Client: A tryptophan, set in a loop close to two prolines, stands out at this site on a DUF1425 domain-containing protein from Campylobacterales.

The target is: MPITKSLTPLYAAGILLVLMSGCASKVDIIGEERVEINHHKSFQEGAFLKVVAELENDDNDETEGFVYQIEWYDKNGIIKDTTPWKPITIHKNQKVQIVEMSSVPDVVDYKIIVSVPEK

The starting 93-residue minibinder is: NRYENLTPEGQELWKEIEKALDESVKNGDGNKIPIPIAKFHRKSREDAIELAKLAIEKVKKLKEENKDDPEVIKDLNNLEKSFQYLLEFFESQ

Consultant: Every structure and outcome here is computed, with no binding measurement behind it.

Client: Binder S82, in helix 4, lies against that tryptophan, target W85, and hydrogen-bonds to its backbone. Could S82W give a tighter hold?

Consultant: No, the predicted hold is far looser, with no reliable bound arrangement. Such a large ring probably cannot fit there.

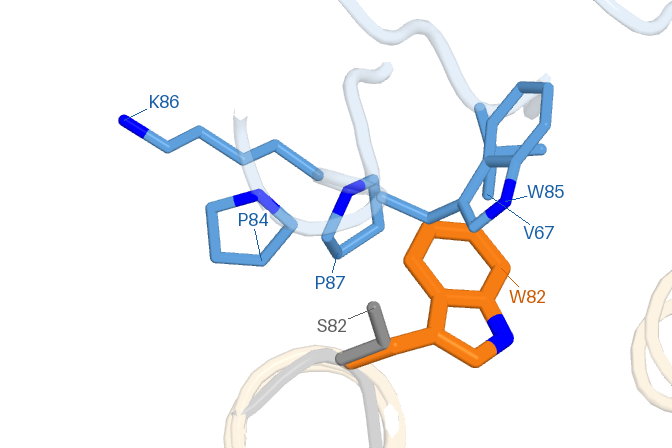
S82W overlaid on the earlier pose near target W85, with the old side chain gray, the new orange and target residues blue. These views use one predicted model apiece and draw its polar contacts as dashes; the discussion ignores those that don't recur across predictions.

Client: Binder K39, in helix 2, touches target P117 and forms a salt bridge with E118. Would K39R be an upgrade?

Consultant: No, a large predicted downgrade, without a dependable pose. The charge is preserved, so the cause is unclear.

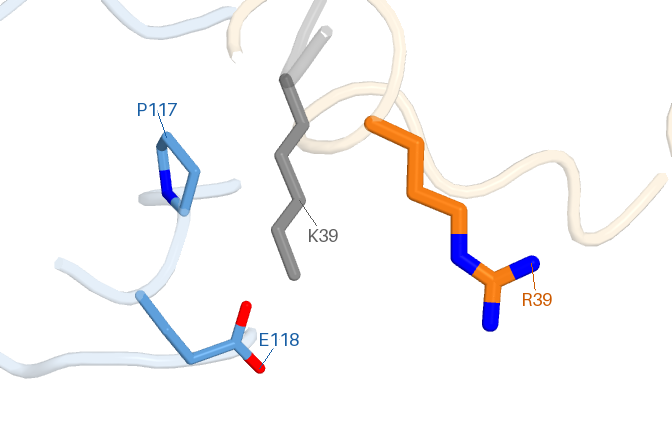
K39R overlaid on the earlier pose near target P117 and E118.

Client: Binder I37, in helix 2, makes no lasting target contact. Should we expect I37L to improve things?

Consultant: Yes, improvement is expected, and this mutant becomes the baseline. Leucine makes no lasting contact either, leaving the gain unexplained.

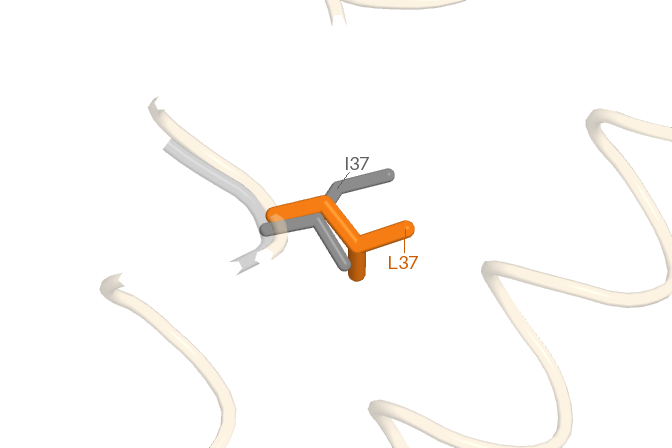
I37L, with no target residue near enough to draw.

Client: In helix 4, binder Y85 rests on target P84 and K86, and binder F89 on target P87. Is Y85F with F89W, plus K39F at the bridging lysine, an upgrade or a downgrade?

Consultant: A predicted downgrade. All three keep their packing partners, but the salt bridge to target E118 goes, as does one between binder R42 and target E64. Those losses may contribute.

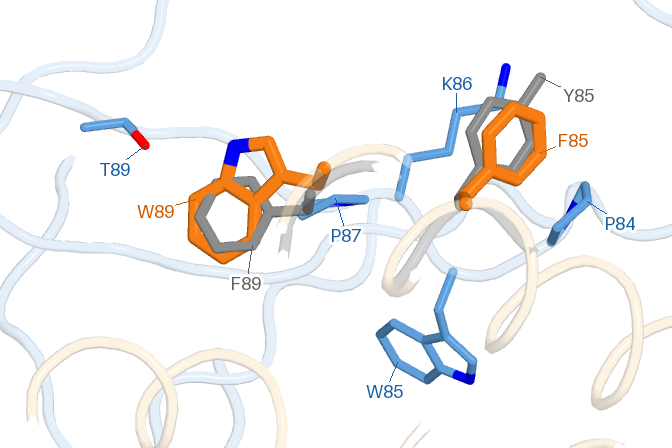
Y85F and F89W beside target P84, K86 and P87.

Client: Binder loop residue I35 touches target W85 and S115, while binder A38 grazes target V67. Binder K74 bonds to target K80's backbone and pairs with D81. Would you keep or drop I35E, A38M and K74W together?

Consultant: Drop them; predicted binding suffers greatly. Glutamate hydrogen-bonds to target S115 and methionine reaches G65, F66, V67 and P87, but tryptophan only skims the surface. Losing the lysine's polar contacts, and others elsewhere, may outweigh the additions.

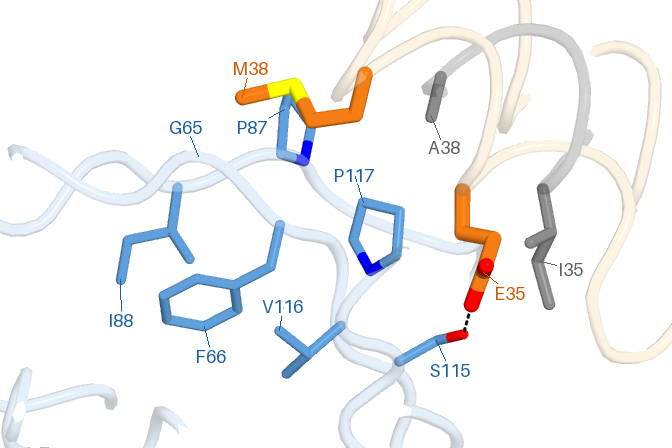
I35E and A38M near target G65, F66, S115 and P117.

Client: Binder P36 sits in a loop without steady target contact. True or false: P36L costs some binding.

Consultant: False; predicted binding stays about level, and the baseline stands. Leucine also finds no partner, which may be why.

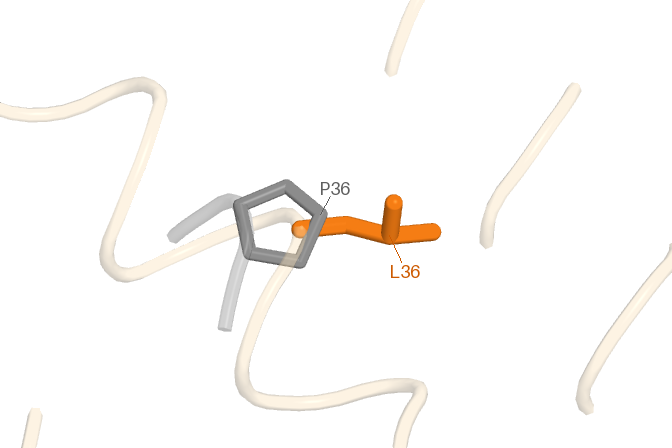
P36L, with no target residue within drawing range.

Client: Could S82T, at the serine bonded to target W85, tighten the hold?

Consultant: No, the modelled hold is far looser, and no convincing pose emerges. Threonine keeps a hydroxyl, so its extra methyl probably crowds the site.

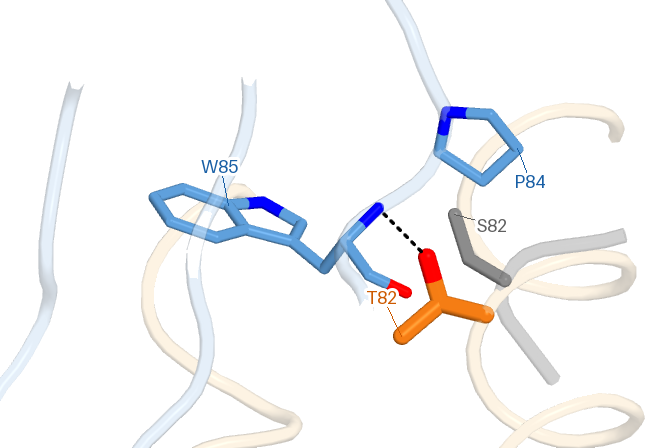
S82T beside target P84 and W85.

Client: In helix 4, binder N78 hydrogen-bonds to target T82, while binder L86 and F89 cover target P87. Suppose we swap in N78H, L86E and F89V. An upgrade?

Consultant: No, a computed downgrade. Histidine bonds to target Q69 and the T83 backbone, but the binder shifts and its N31 loses both hydrogen bonds. Glutamate and valine still touch target P87, whose nonpolar ring probably suits a charge poorly.

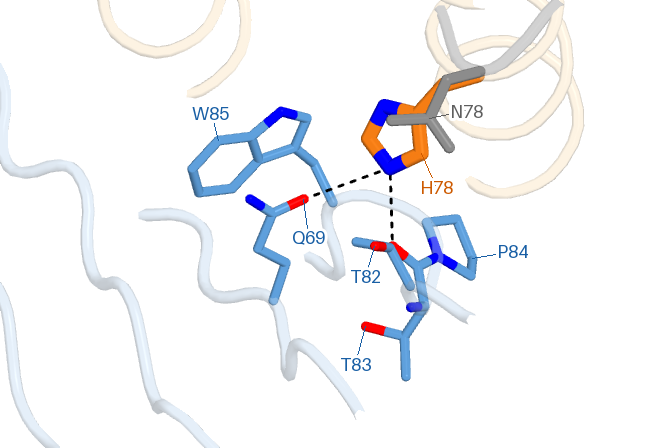
N78H near target Q69, T82 and T83, with the old binder overlaid on the new pose.

Client: Binder loop residue N31 bonds to target Q69 and W85. Should we expect improvement from N31L with I35L and N78W, which also alter contacts to target W85, S115 and T82?

Consultant: No, expect a decline. The pose moves and the new tryptophan spreads over target T83, P84 and W85, but binder L31 has no steady partner. The added packing may not repay the lost bonds.

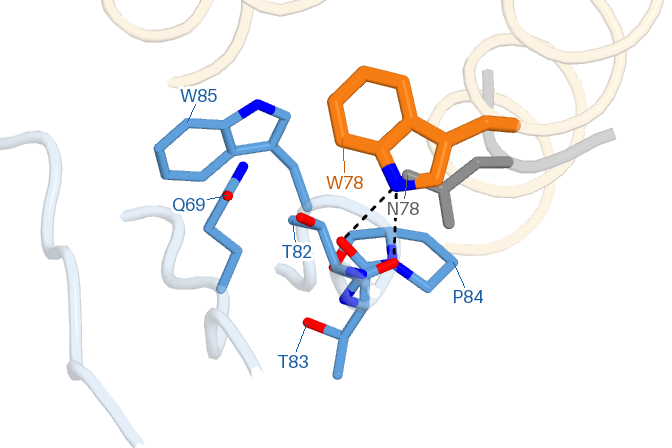
N78W beside target T82, T83, P84 and W85.

Client: Binder P34 and S82 both touch target W85, and binder A38 brushes target V67. Is the P34L, A38K, S82N mutant an upgrade or a downgrade?

Consultant: A steep predicted downgrade, with no trustworthy pose. Replacing the serine could suffice, though the three effects cannot be separated.

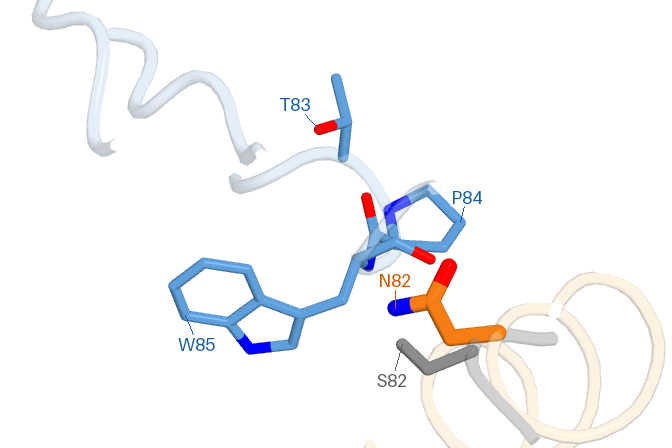
S82N overlaid on the earlier pose near target T83, P84 and W85.

Client: Binder R42, in helix 2, pairs with target E64 but sits near the like-charged target R34. Keep or drop R42Y, with A38V beside target V67 and F89L over target P87?

Consultant: Drop it; computed binding falls sharply. Tyrosine bonds to target G65's backbone and valine meets V67 and P117, but the salt bridge disappears and binder L86 leaves target P87. Relieving the repulsion apparently does not compensate.

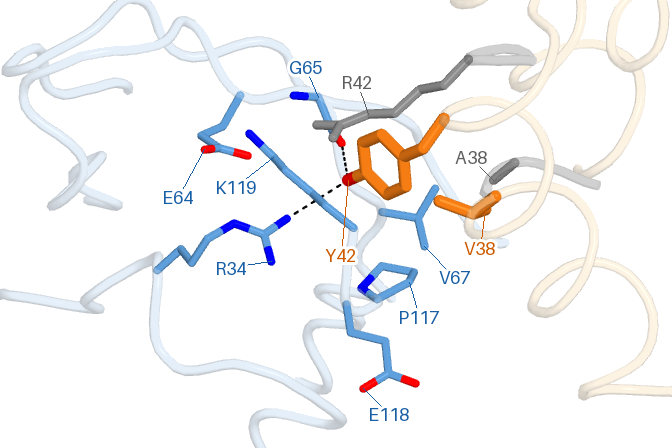
R42Y and A38V near target R34, E64, V67 and P117.

Client: True or false: S82V, facing target W85, would cost binding.

Consultant: True, the predicted loss is large, with no credible pose. Valine adds a branch and lacks the hydroxyl, and both probably matter.

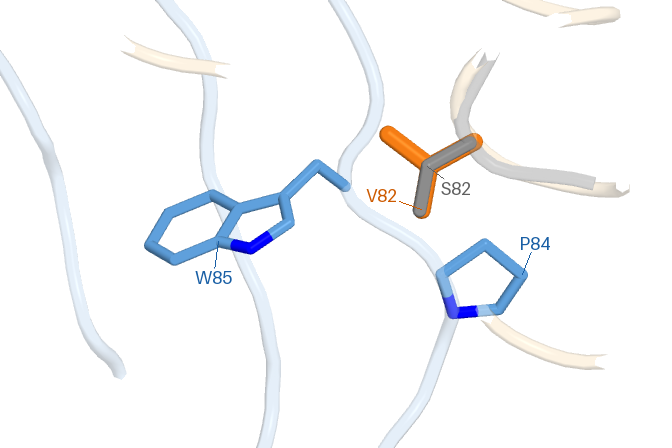
S82V overlaid on the earlier pose near target P84 and W85.

Client: Binder H41 in helix 2 and K43 in the following loop lack steady contacts, while K39 engages target P117 and E118. Could K39R, H41F and K43Y tighten the hold?

Consultant: Yes, the predicted hold is tighter, and this becomes the baseline. Phenylalanine settles against target G65, F66 and P87, arginine only grazes P117, and tyrosine has no steady partner.

The binder shifts, bringing its L37 onto target W85 and its A38 onto target S115 and P117, while its N31 and P34 lose their contacts. The new aromatic packing plausibly helps, especially as K39R alone fares badly, but no mutant isolates it.

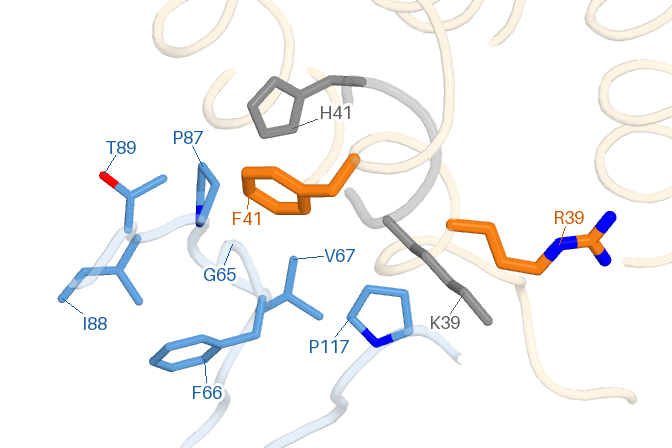
H41F and K39R near target F66, P87 and P117, with the old binder overlaid on the new pose.

Client: Binder Y85, L86 and F89 now share target P87, with the tyrosine also on target P84 and K86, and the phenylalanine on target T89. Would Y85L, L86Y and F89W be an upgrade?

Consultant: No, a large predicted downgrade. The bigger rings reach target V67 and I88, but leucine retains only P84. Redistributing bulk may spoil the helix's fit.

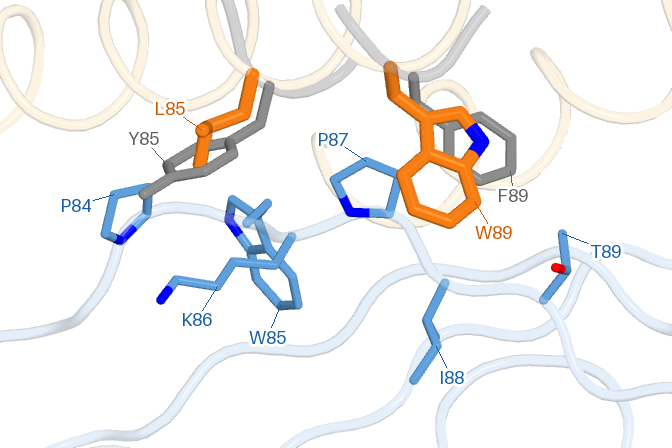
Y85L and F89W beside target P84, P87, I88 and T89.

Client: Should we expect improvement from F41Y, at the ring against target G65, F66 and P87?

Consultant: No, expect a decline. Tyrosine bonds to the backbone of target F66 and I88, yet both it and binder Y85 lose target P87, and binder F89 loses target T89. Accommodating the hydroxyl seems to disturb the surrounding packing.

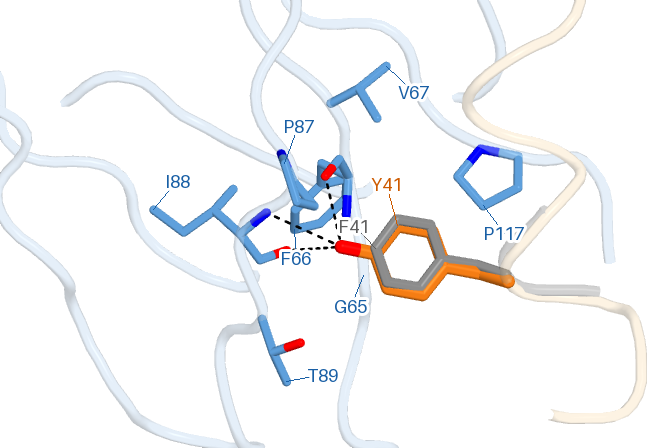
F41Y beside target G65, F66, P87 and I88.

Client: Binder A38 lies on target S115 and P117. Is A38M, with L86M and F89S over target P87, an upgrade or a downgrade?

Consultant: A severe modelled downgrade. The pose shifts, binder M38 reaches the patch that binder F41 uses, and serine scarcely meets target P87. Crowding and the missing ring are both plausible causes.

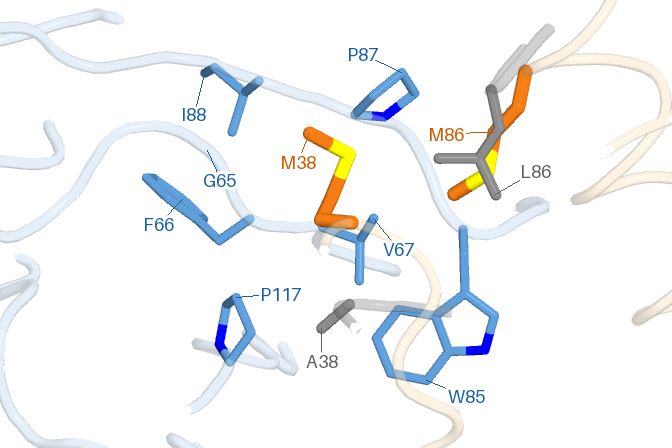
A38M and L86M near target G65, F66, V67 and P87.

Client: Binder R39 skims target P117, while binder F41 and Y85 both touch target P87. Keep or drop R39K, F41Y and Y85M?

Consultant: Drop them; predicted binding suffers. Lysine does not recover its salt bridge, tyrosine again makes backbone bonds, and neither it nor methionine holds target P87. Thinner packing there may be responsible.

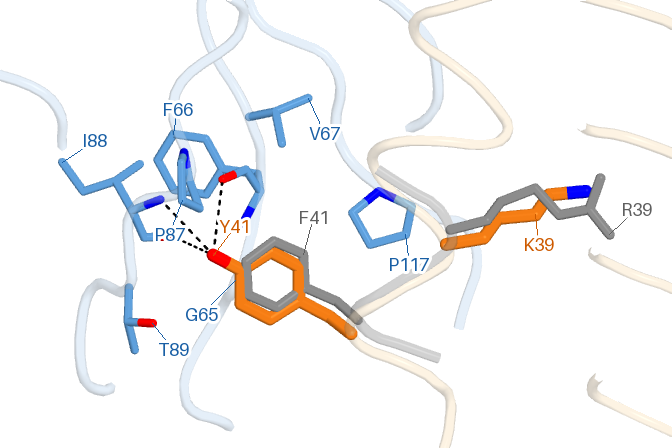
F41Y and R39K near target F66, I88 and P117.

Client: True or false: A38T against target S115 and P117, with Y85I and L86I around target P87, costs binding.

Consultant: True, a loss is predicted. All three keep their partners and threonine adds a bond to target S115's backbone, so the contacts do not explain it.

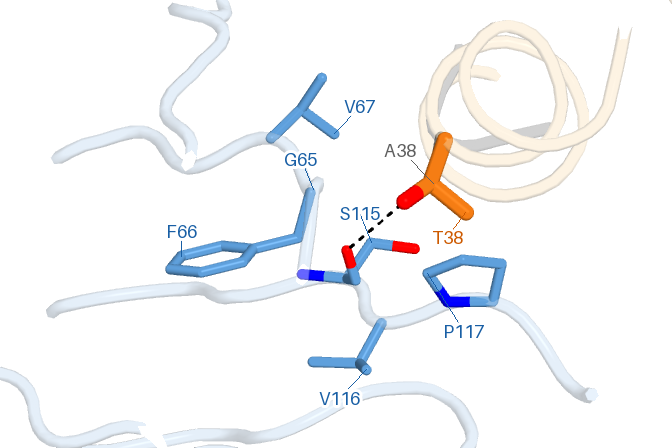
A38T beside target S115, V116 and P117.

Client: Binder S82 still bonds to target W85. Could S82V give this baseline a tighter hold?

Consultant: No, the expected hold is far looser, again without a reliable pose. The small hydroxyl side chain seems just as necessary after the shift.

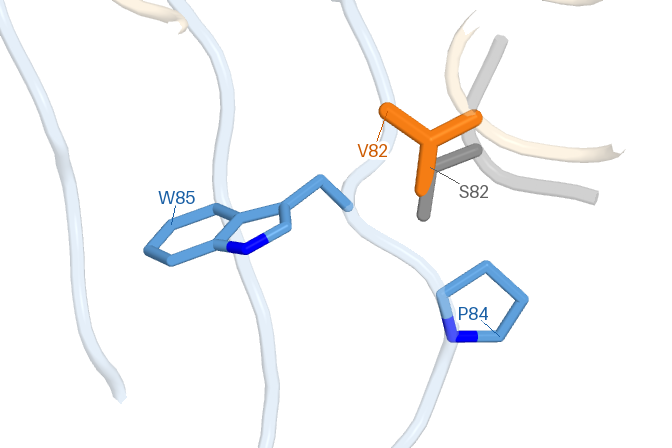
S82V beside target P84 and W85.

Client: Which design comes out best, and what does this target want?

Consultant: The best carries I37L, K39R, H41F and K43Y. It is predicted to bind far better than the start, with a confidently modelled interface.

Its sequence is: NRYENLTPEGQELWKEIEKALDESVKNGDGNKIPIPLARFFRYSREDAIELAKLAIEKVKKLKEENKDDPEVIKDLNNLEKSFQYLLEFFESQ

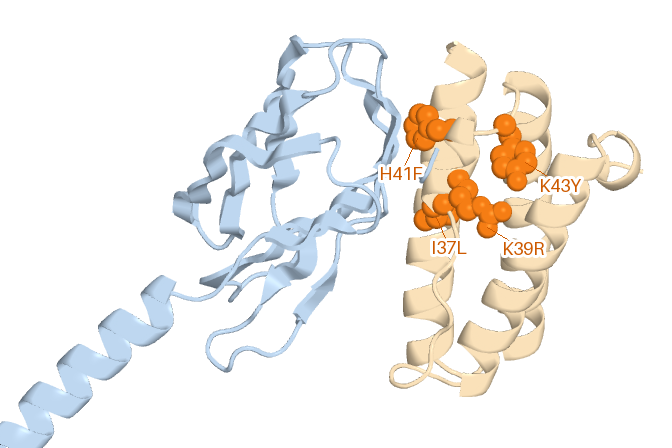
The final complex, with the target pale blue, the binder pale orange and side chains differing from the start as orange spheres.

Consultant: The predictions favor serine at binder position 82, bonded to target W85's backbone; every replacement tried fares far worse. They also favor nonpolar packing around target P87 from binder F41, Y85, L86 and F89, with phenylalanine preferred to tyrosine at 41.

Binder L37 rests on target W85, a small binder A38 fits against target S115 and P117, and binder R42 and N78 hydrogen-bond to target E118's backbone and T82, respectively. Evidence for binder positions 38, 42, 78, 85, 86 and 89 comes only from combined substitutions, so those preferences are less certain.

The predictions argue against enlarging binder positions 82 or 38, and against trading the packing around target P87 for extra hydrogen bonds.